The site on this Actinomycetes flavin reductase poses a problem of mixed chemistry: a binder must cover nonpolar side chains on strands and proline-containing loops while accommodating exposed backbone groups and charges of both signs. The binder here is a 70-residue helical miniprotein. All structures and outcomes are computed predictions, and none has been confirmed by experiment.

Target sequence: MSDGAVIDPARMRTVLGHFASGLVVVTAITPDGPAGFTCQSFGSLSLDPPLVSFSPARTSSTWPRIREAGRFCVNVLAEEHDGLSSAFARSGTDKFAGVSWTCAPSGAPLLDGVAAWIDCTLDDEFPGGDHTIVVGRVGALDADPDRRPLLFHRGGYGIAGS

Starting binder sequence: MTYLEALAQRDDISPKKAVALLKGYMRFLVKKFKVENGDNPSKEALEAFEALMKEHEEVLEELEEAAAAQ

Backbone model:
């Protein structure tokens, strides 16, 4: 029996990387302290009601802690934040002690110097294969128009070949 | 906004959950102090840290009383 074409995960990542994106760090204060992780899959979802989305891996050890907190901040990284992006992409819980941040209205860490921030209540979560689709309801947001965003393209920071 | 101010505005959580969140934040404050100051903090750094922790401990006691009353 043929199950149709098999998509190689490595090739899929390569092809999908041609769609340039920003990068965010999703943060919260949890019973185990501050938590955060780097995410590429952030997007606007709805203006009314005001919703955003992102898709954590089901294997994430960080997302379940943030889910429990029920409120989180989406930090849109600025171009100088490649180091911060890499740090929050790694496993581990000791990411915040050397990082400058203040509290968003929810108490979630608002990282210093971000291009924008979106403070959210967890609205819902849906299956998405080896990920889930998280919906956040926007409670407060702001941007710094003088900050240029950190970009991710073809597996690297910035636009490849520019 | 301070974390205590943000926590006070949460009307969607029980006192028991607020206790857990504040304890988590206070453990982070201790870790942050140690990373920033090492084993031999200045007198000024230690006094500021002690004042900060006292402020949080007072709020924690209030939340623990509220949780026990539930």
């Amino acid at each position: 029996m043929s199950d149709g074409a098999v998509i190689d995960p490595a090739r899929m990542r390569t092809v999908l990387g041609h769609f340039a994106s920003g990068l965010v760090v999703v943060t919260a204060i949890t019973p185990d302290g501050p938590a955060g992780f780097t995410c590429q899959s952030f997007g606007s979802l709805s203006l009314d009601p005001p919703l955003v989305s992102f898709s954590p891996a089901r294997t994430s050890s960080t997302w379940p802690r943030i889910r429990e907190a029920g409120r989180f901040c989406v930090n849109v990284l600025a171009e100088e934040h490649d180091g911060l992006s890499s740090a929050f992409a790694r496993s581990g819980t000791d990411k915040f002690a050397g990082v400058s941040w203040t509290c968003a209205p929810s108490g979630a860490p608002l990282l210093d110097g971000v291009a924008a921030w979106i403070d959210c209540t967890l609205d819902d979560e849906f299956p998405g294969g080896d990920h889930t689709i998280v919906v956040g309801r926007v409670g407060a947001l702001d941007a710094d128009p003088d900050r240029r965003p950190l970009l991710f393209h073809r597996g690297g920071y910035g636009i490849a070949g520019s | 906004m301070t974390y205590l101010e943000a926590l006070a505005q949460r009307d969607d959580i029980s006192p028991k959950k607020a206790v857990a969140l504040l304890k988590g934040y206070m453990r982070f404050l201790v870790k942050k102090f140690k990373v920033e100051n090492g084993d031999n903090p200045s007198k000024e750094a230690l006094e500021a840290f002690e004042a900060l922790m006292k402020e949080h401990e007072e709020v924690l006691e209030e939340l623990e009383e509220a949780a026990a009353a539930q």

At the start, the binder's first helix sets Y3 against target I29, C103 and G107, and the following loop brings R10 and D12 to target R71. Along the second helix, A20 and L21 cover target P31, Y25 and F28 meet target W101, and K31 pairs with target D94. All mutations are in the binder, and each design is made from and compared with the best design so far.

Design 1 changes E to S at position 36 and is predicted to bind better. E36, on the second helix, only grazes target A97, and S36 has no lasting contact, while binder M1 gains a backbone hydrogen bond with target C103. The local contacts do not explain the gain. S36 is carried forward.

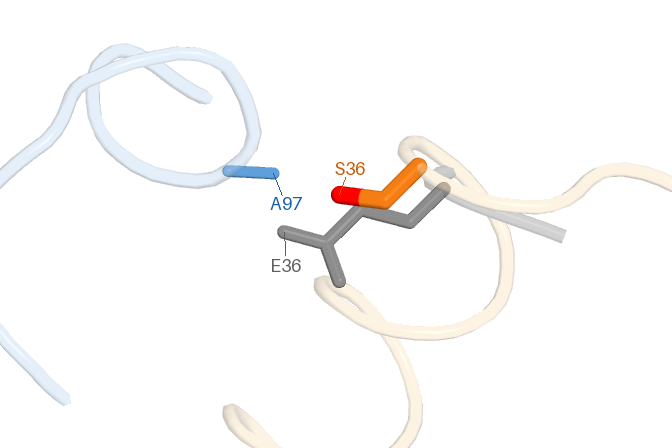
E to S at position 36 near target A97, with the old side chain gray, the new one orange and target residues blue, as in all close-ups. Throughout, dashed lines are the polar contacts of just the one model drawn; a bond that most other predictions lack is treated as absent in the text.

Design 2 combines M to S at position 1 with F to Y at position 28, and ranks far better. S1 gives up the methionine's hold on target C103 and P105. Y28 loses target F96 and A97 but stays against P34 and W101, adding a hydrogen bond to the latter. That bond may help anchor the ring, although the two mutations cannot be separated. Both are kept.

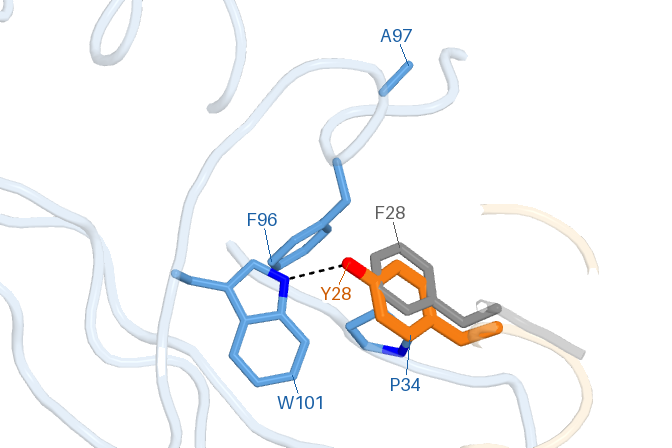
F to Y at position 28, with target P34, F96, A97 and W101.

With Y to F at position 3 and E to F at position 64, design 3 is predicted to bind more weakly. F3 meets target I29 and G107 as the tyrosine does, and position 64, on the third helix, stays off the interface. Binder D12 loses its salt bridge with target R71, a change not clearly traceable to either mutation. The design is set aside.

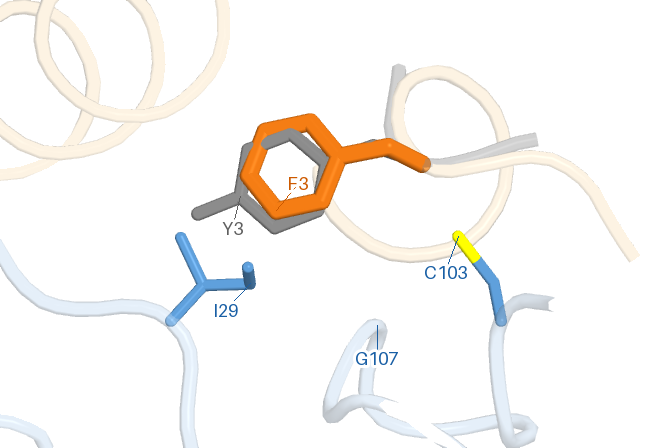
Y to F at position 3, with target I29, C103 and G107.

Design 4 changes G to L at position 24, and the predicted effect is strongly negative. G24 lies where the second helix passes close to target T30, P31 and G33, and with leucine the binder cannot be placed reliably. A bulky side chain probably has no room against this loop, so glycine stays.

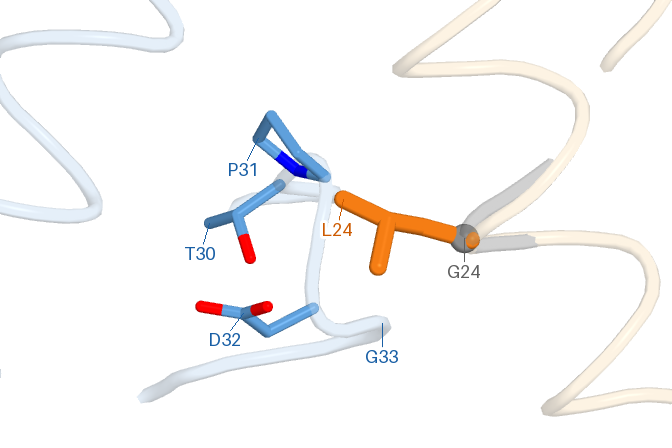
G to L at position 24, laid onto the earlier design's pose, with target T30, P31, D32 and G33.

Design 5 pairs Y to F at position 3 with V to N at position 35 and is predicted to bind more tightly. F3 keeps target I29 and trades G107 for C103, while N35 brushes target D94. Binder R10 shifts its hydrogen bond from the backbone of target A69 to that of S106, and binder K17 loses its bond to target E68. Since F3 also appears in design 3, the partner mutation seems to matter. This becomes the best design so far.

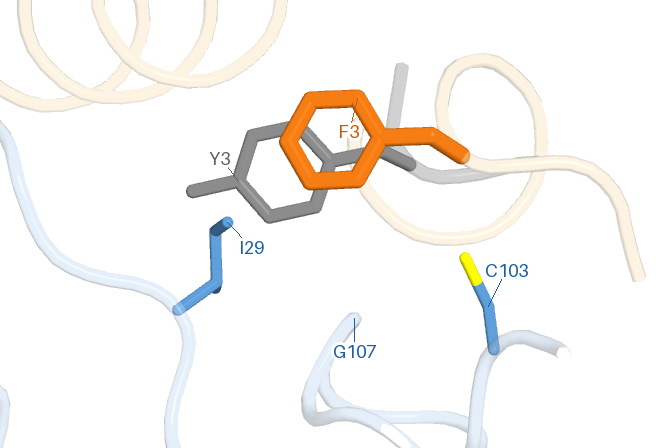
Y to F at position 3, beside target I29, C103 and G107.

Design 6, with T to F at position 2 and D to E at position 12, ranks far worse. F2 rests more fully on target C103, and the longer E12 turns a marginal contact with target R71 into a salt bridge. These apparent gains leave the loss unexplained, and neither mutation is kept.

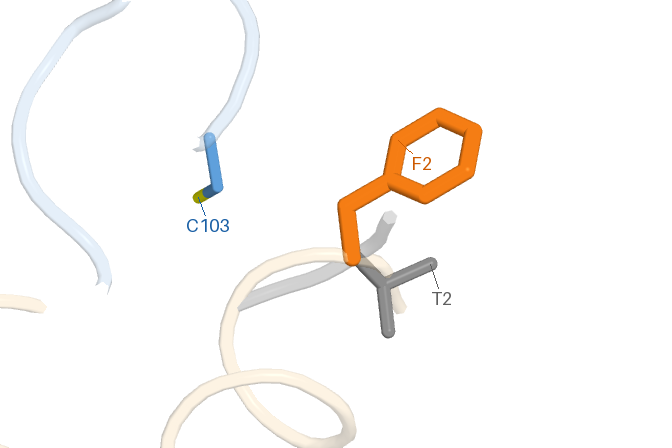
T to F at position 2, with target C103.

Design 7 carries R to E at position 10 and Y to F at position 25, and is predicted to bind worse. E10 replaces a close approach of like charges with a salt bridge to target R71, but gives up the arginine's packing and hydrogen bond at target S106. F25 keeps target W101 and adds I29. Losing either the S106 contacts or the tyrosine hydroxyl may outweigh the better charge match. Both mutations are dropped.

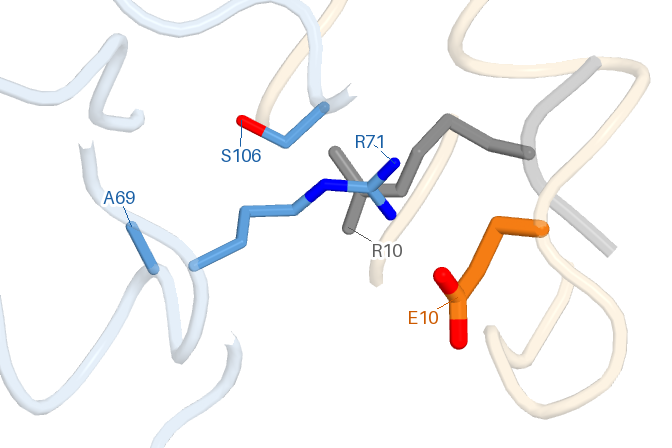
R to E at position 10, with target A69, R71 and S106.

For design 8, R to E at position 10 with A to R at position 20, the predicted effect is negative. E10 again exchanges target S106 for a salt bridge with R71, and R20 stays on target P31 while pairing with E68. Exposed ion pairs often barely repay the cost of shedding water, which may apply here. The best design so far is unchanged.

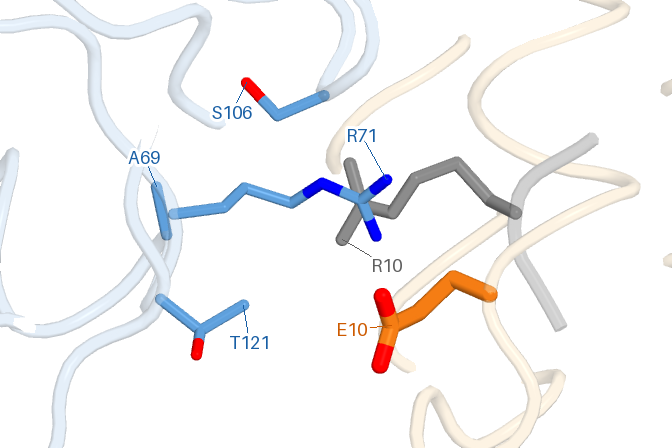
R to E at position 10, with target A69, R71, S106 and T121.

Design 9 introduces S to F at position 1 and L to Y at position 21, and is predicted to bind much more weakly. F1 lies against target C103 and P105, with a backbone hydrogen bond to C103. Y21 retains target T30 and P31 and bonds to the backbone of A69. The contacts offer no clear cause, though the ring may fit less well than leucine. Neither mutation is retained.

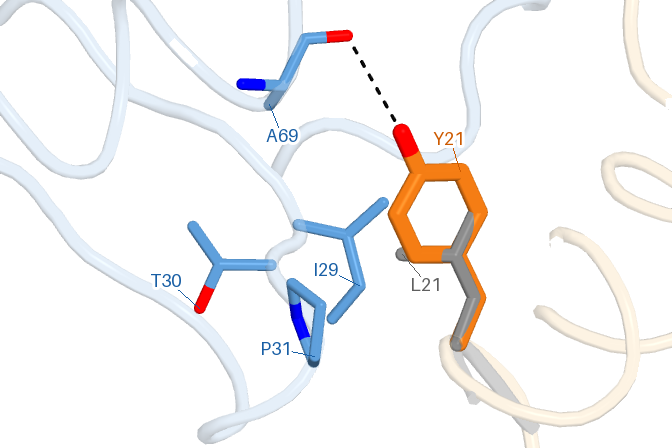
L to Y at position 21, with target I29, T30, P31 and A69.

Design 10, with S to M at position 1 and Y to W at position 28, ranks about the same. M1 recovers its contacts with target C103 and P105, while W28 covers target P34 and W101 without the tyrosine's hydrogen bond. A gain and a loss may cancel, and design 5 remains the best design so far.

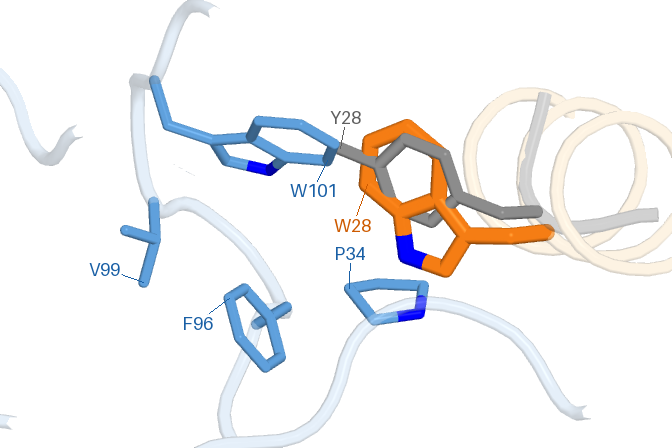
Y to W at position 28, with target P34, F96, V99 and W101.

Design 11 joins R to E at position 10 to Y to R at position 25 and is predicted to bind far worse. No dependable arrangement of the complex emerges, so new contacts cannot be assigned. The milder losses with E10 in designs 7 and 8 suggest an added cost from replacing the ring against target W101 with a flexible, charged chain. The design is discarded.

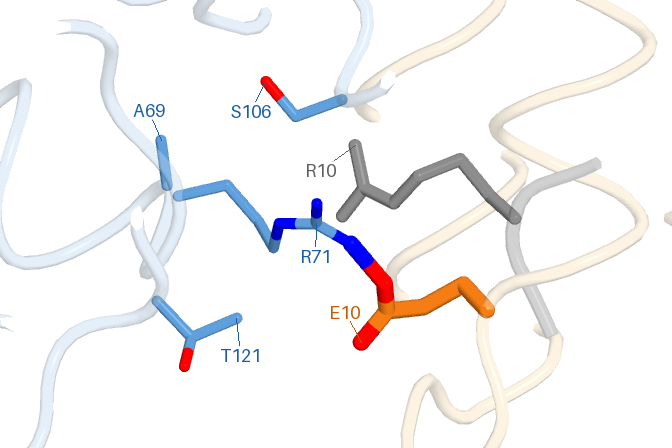
R to E at position 10, near target A69, R71, S106 and T121.

Design 12 changes R to K at position 10 and D to N at position 12, and ranks worse. K10 loses target S106 and finds no stable partner, while N12 only skims target R71 and T121. Binder A6 picks up contacts with target R71 and S106. Positive charge alone may not substitute for arginine, although removing the acid near R71 could also contribute. R10 and D12 stay.

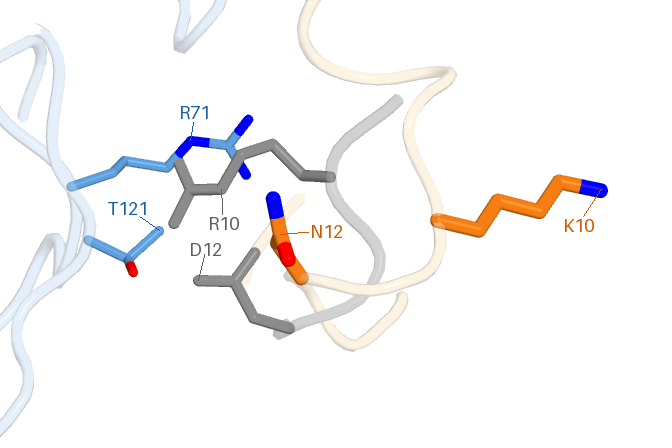
R to K at position 10 and D to N at position 12, with the old binder laid onto the new pose beside target R71 and T121.

In design 13, T to S at position 2 and Y to W at position 28 have a large negative predicted effect. S2 settles against target C103, and W28 again lacks the hydrogen bond to target W101. This fits a useful role for that bond, here without M1 to compensate, but the loss of T2 may matter too, as it may in design 6. Neither mutation is adopted.

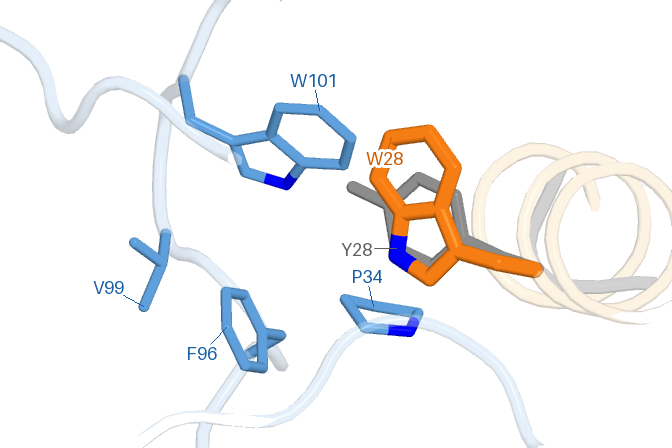
Y to W at position 28, beside target P34, F96, V99 and W101.

Design 14, with A to L at position 6 and L to F at position 21, is predicted to bind much more weakly. L6 presses on target C103 and P105, which alanine only approaches, and F21 adds target A69 to T30 and P31. Binder R10 moves from target S106 back to A69. The extra bulk may disturb how the helices sit, and the design is not kept.

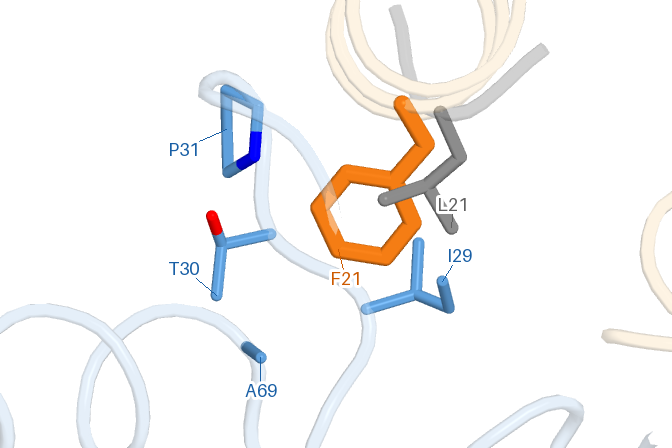
L to F at position 21, with target I29, T30, P31 and A69.

Design 15 combines R to K at position 10 with G to Q at position 24 and ranks far worse. The binder's placement becomes uncertain. Because K10 still permits a defined complex in design 12, the likelier cause is glutamine crowding the target loop around P31, as inferred for leucine. Both mutations are dropped.

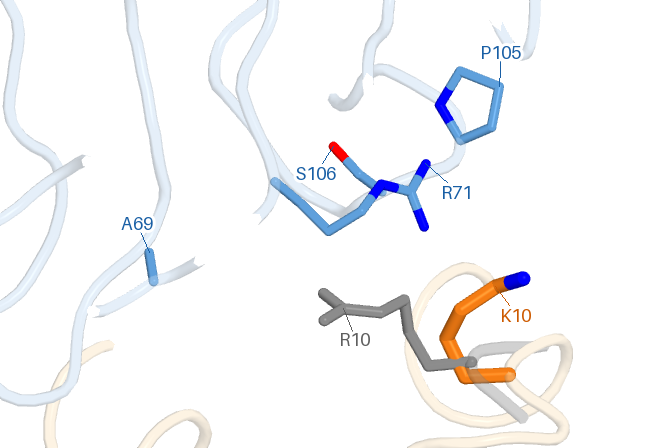
R to K at position 10, laid onto the earlier design's pose, with target A69, R71, P105 and S106.

With K to R at position 17 and A to M at position 20, design 16 leaves predicted binding essentially unchanged. Where lysine makes only glancing contacts, R17 reaches target P31 and forms a salt bridge with E68. M20 lies on P31 as alanine does. The added contacts bring no evident net benefit, and the mutations are not carried forward.

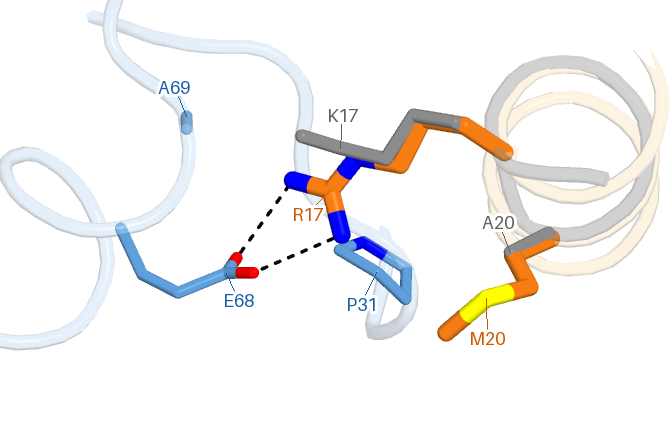
K to R at position 17 and A to M at position 20, with target P31, E68 and A69.

Design 17 changes A to V at position 6 and Y to T at position 25, and is predicted to bind far worse. V6, like alanine, only skirts the target segment from C103 to G107. T25 loses target W101 and scarcely reaches I29. The missing ring is the more plausible cause, though the mutations are not tested separately.

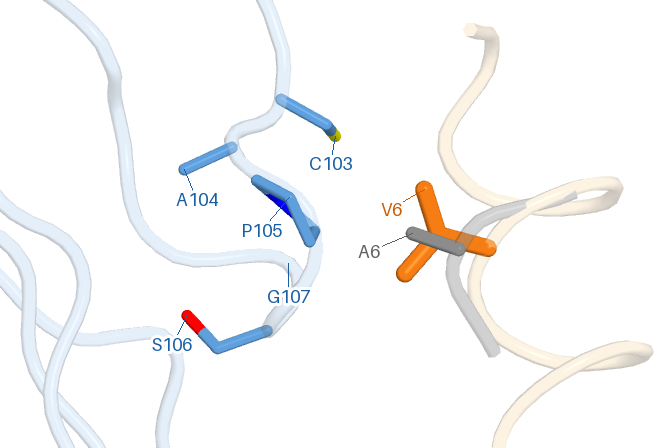
A to V at position 6, with target C103, A104, P105, S106 and G107.

Design 5 is the best overall. It differs from the start by S1, F3, Y28, N35 and S36, ranks far better, and has a confidently predicted interface.

Final binder sequence: STFLEALAQRDDISPKKAVALLKGYMRYLVKKFKNSNGDNPSKEALEAFEALMKEHEEVLEELEEAAAAQ

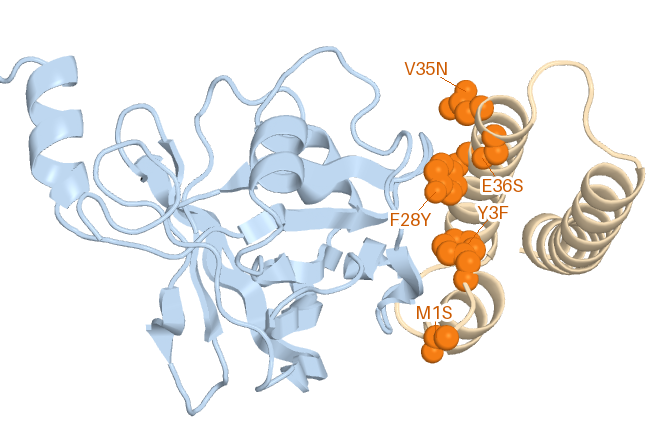
The final complex, with the target pale blue, the binder pale orange and side chains that differ from the start as orange spheres.

The predictions favor a binder whose second helix lies close against the target loop around P31, with glycine at position 24, leucine at 21, and R27 bonding to the loop's backbone. Position 20 appears to accept alanine or methionine. They also favor aromatic rings at binder positions 25 and 28 against target W101, with tyrosine at 28 supplying a hydrogen bond. Around this core, binder F3 covers target I29 and C103, binder R10 engages target S106 despite the nearby positive charge, and binder K31 pairs with target D94.

The clearest thing to avoid is a bulky side chain at position 24. On the less direct evidence of paired mutations, the predictions also disfavor rings at 21, loss of the ring at 25, and replacement of binder T2 or R10. No design that adds a salt bridge to target E68 or R71 ranks better, which suggests that close fit matters more at this site than additional charge pairing.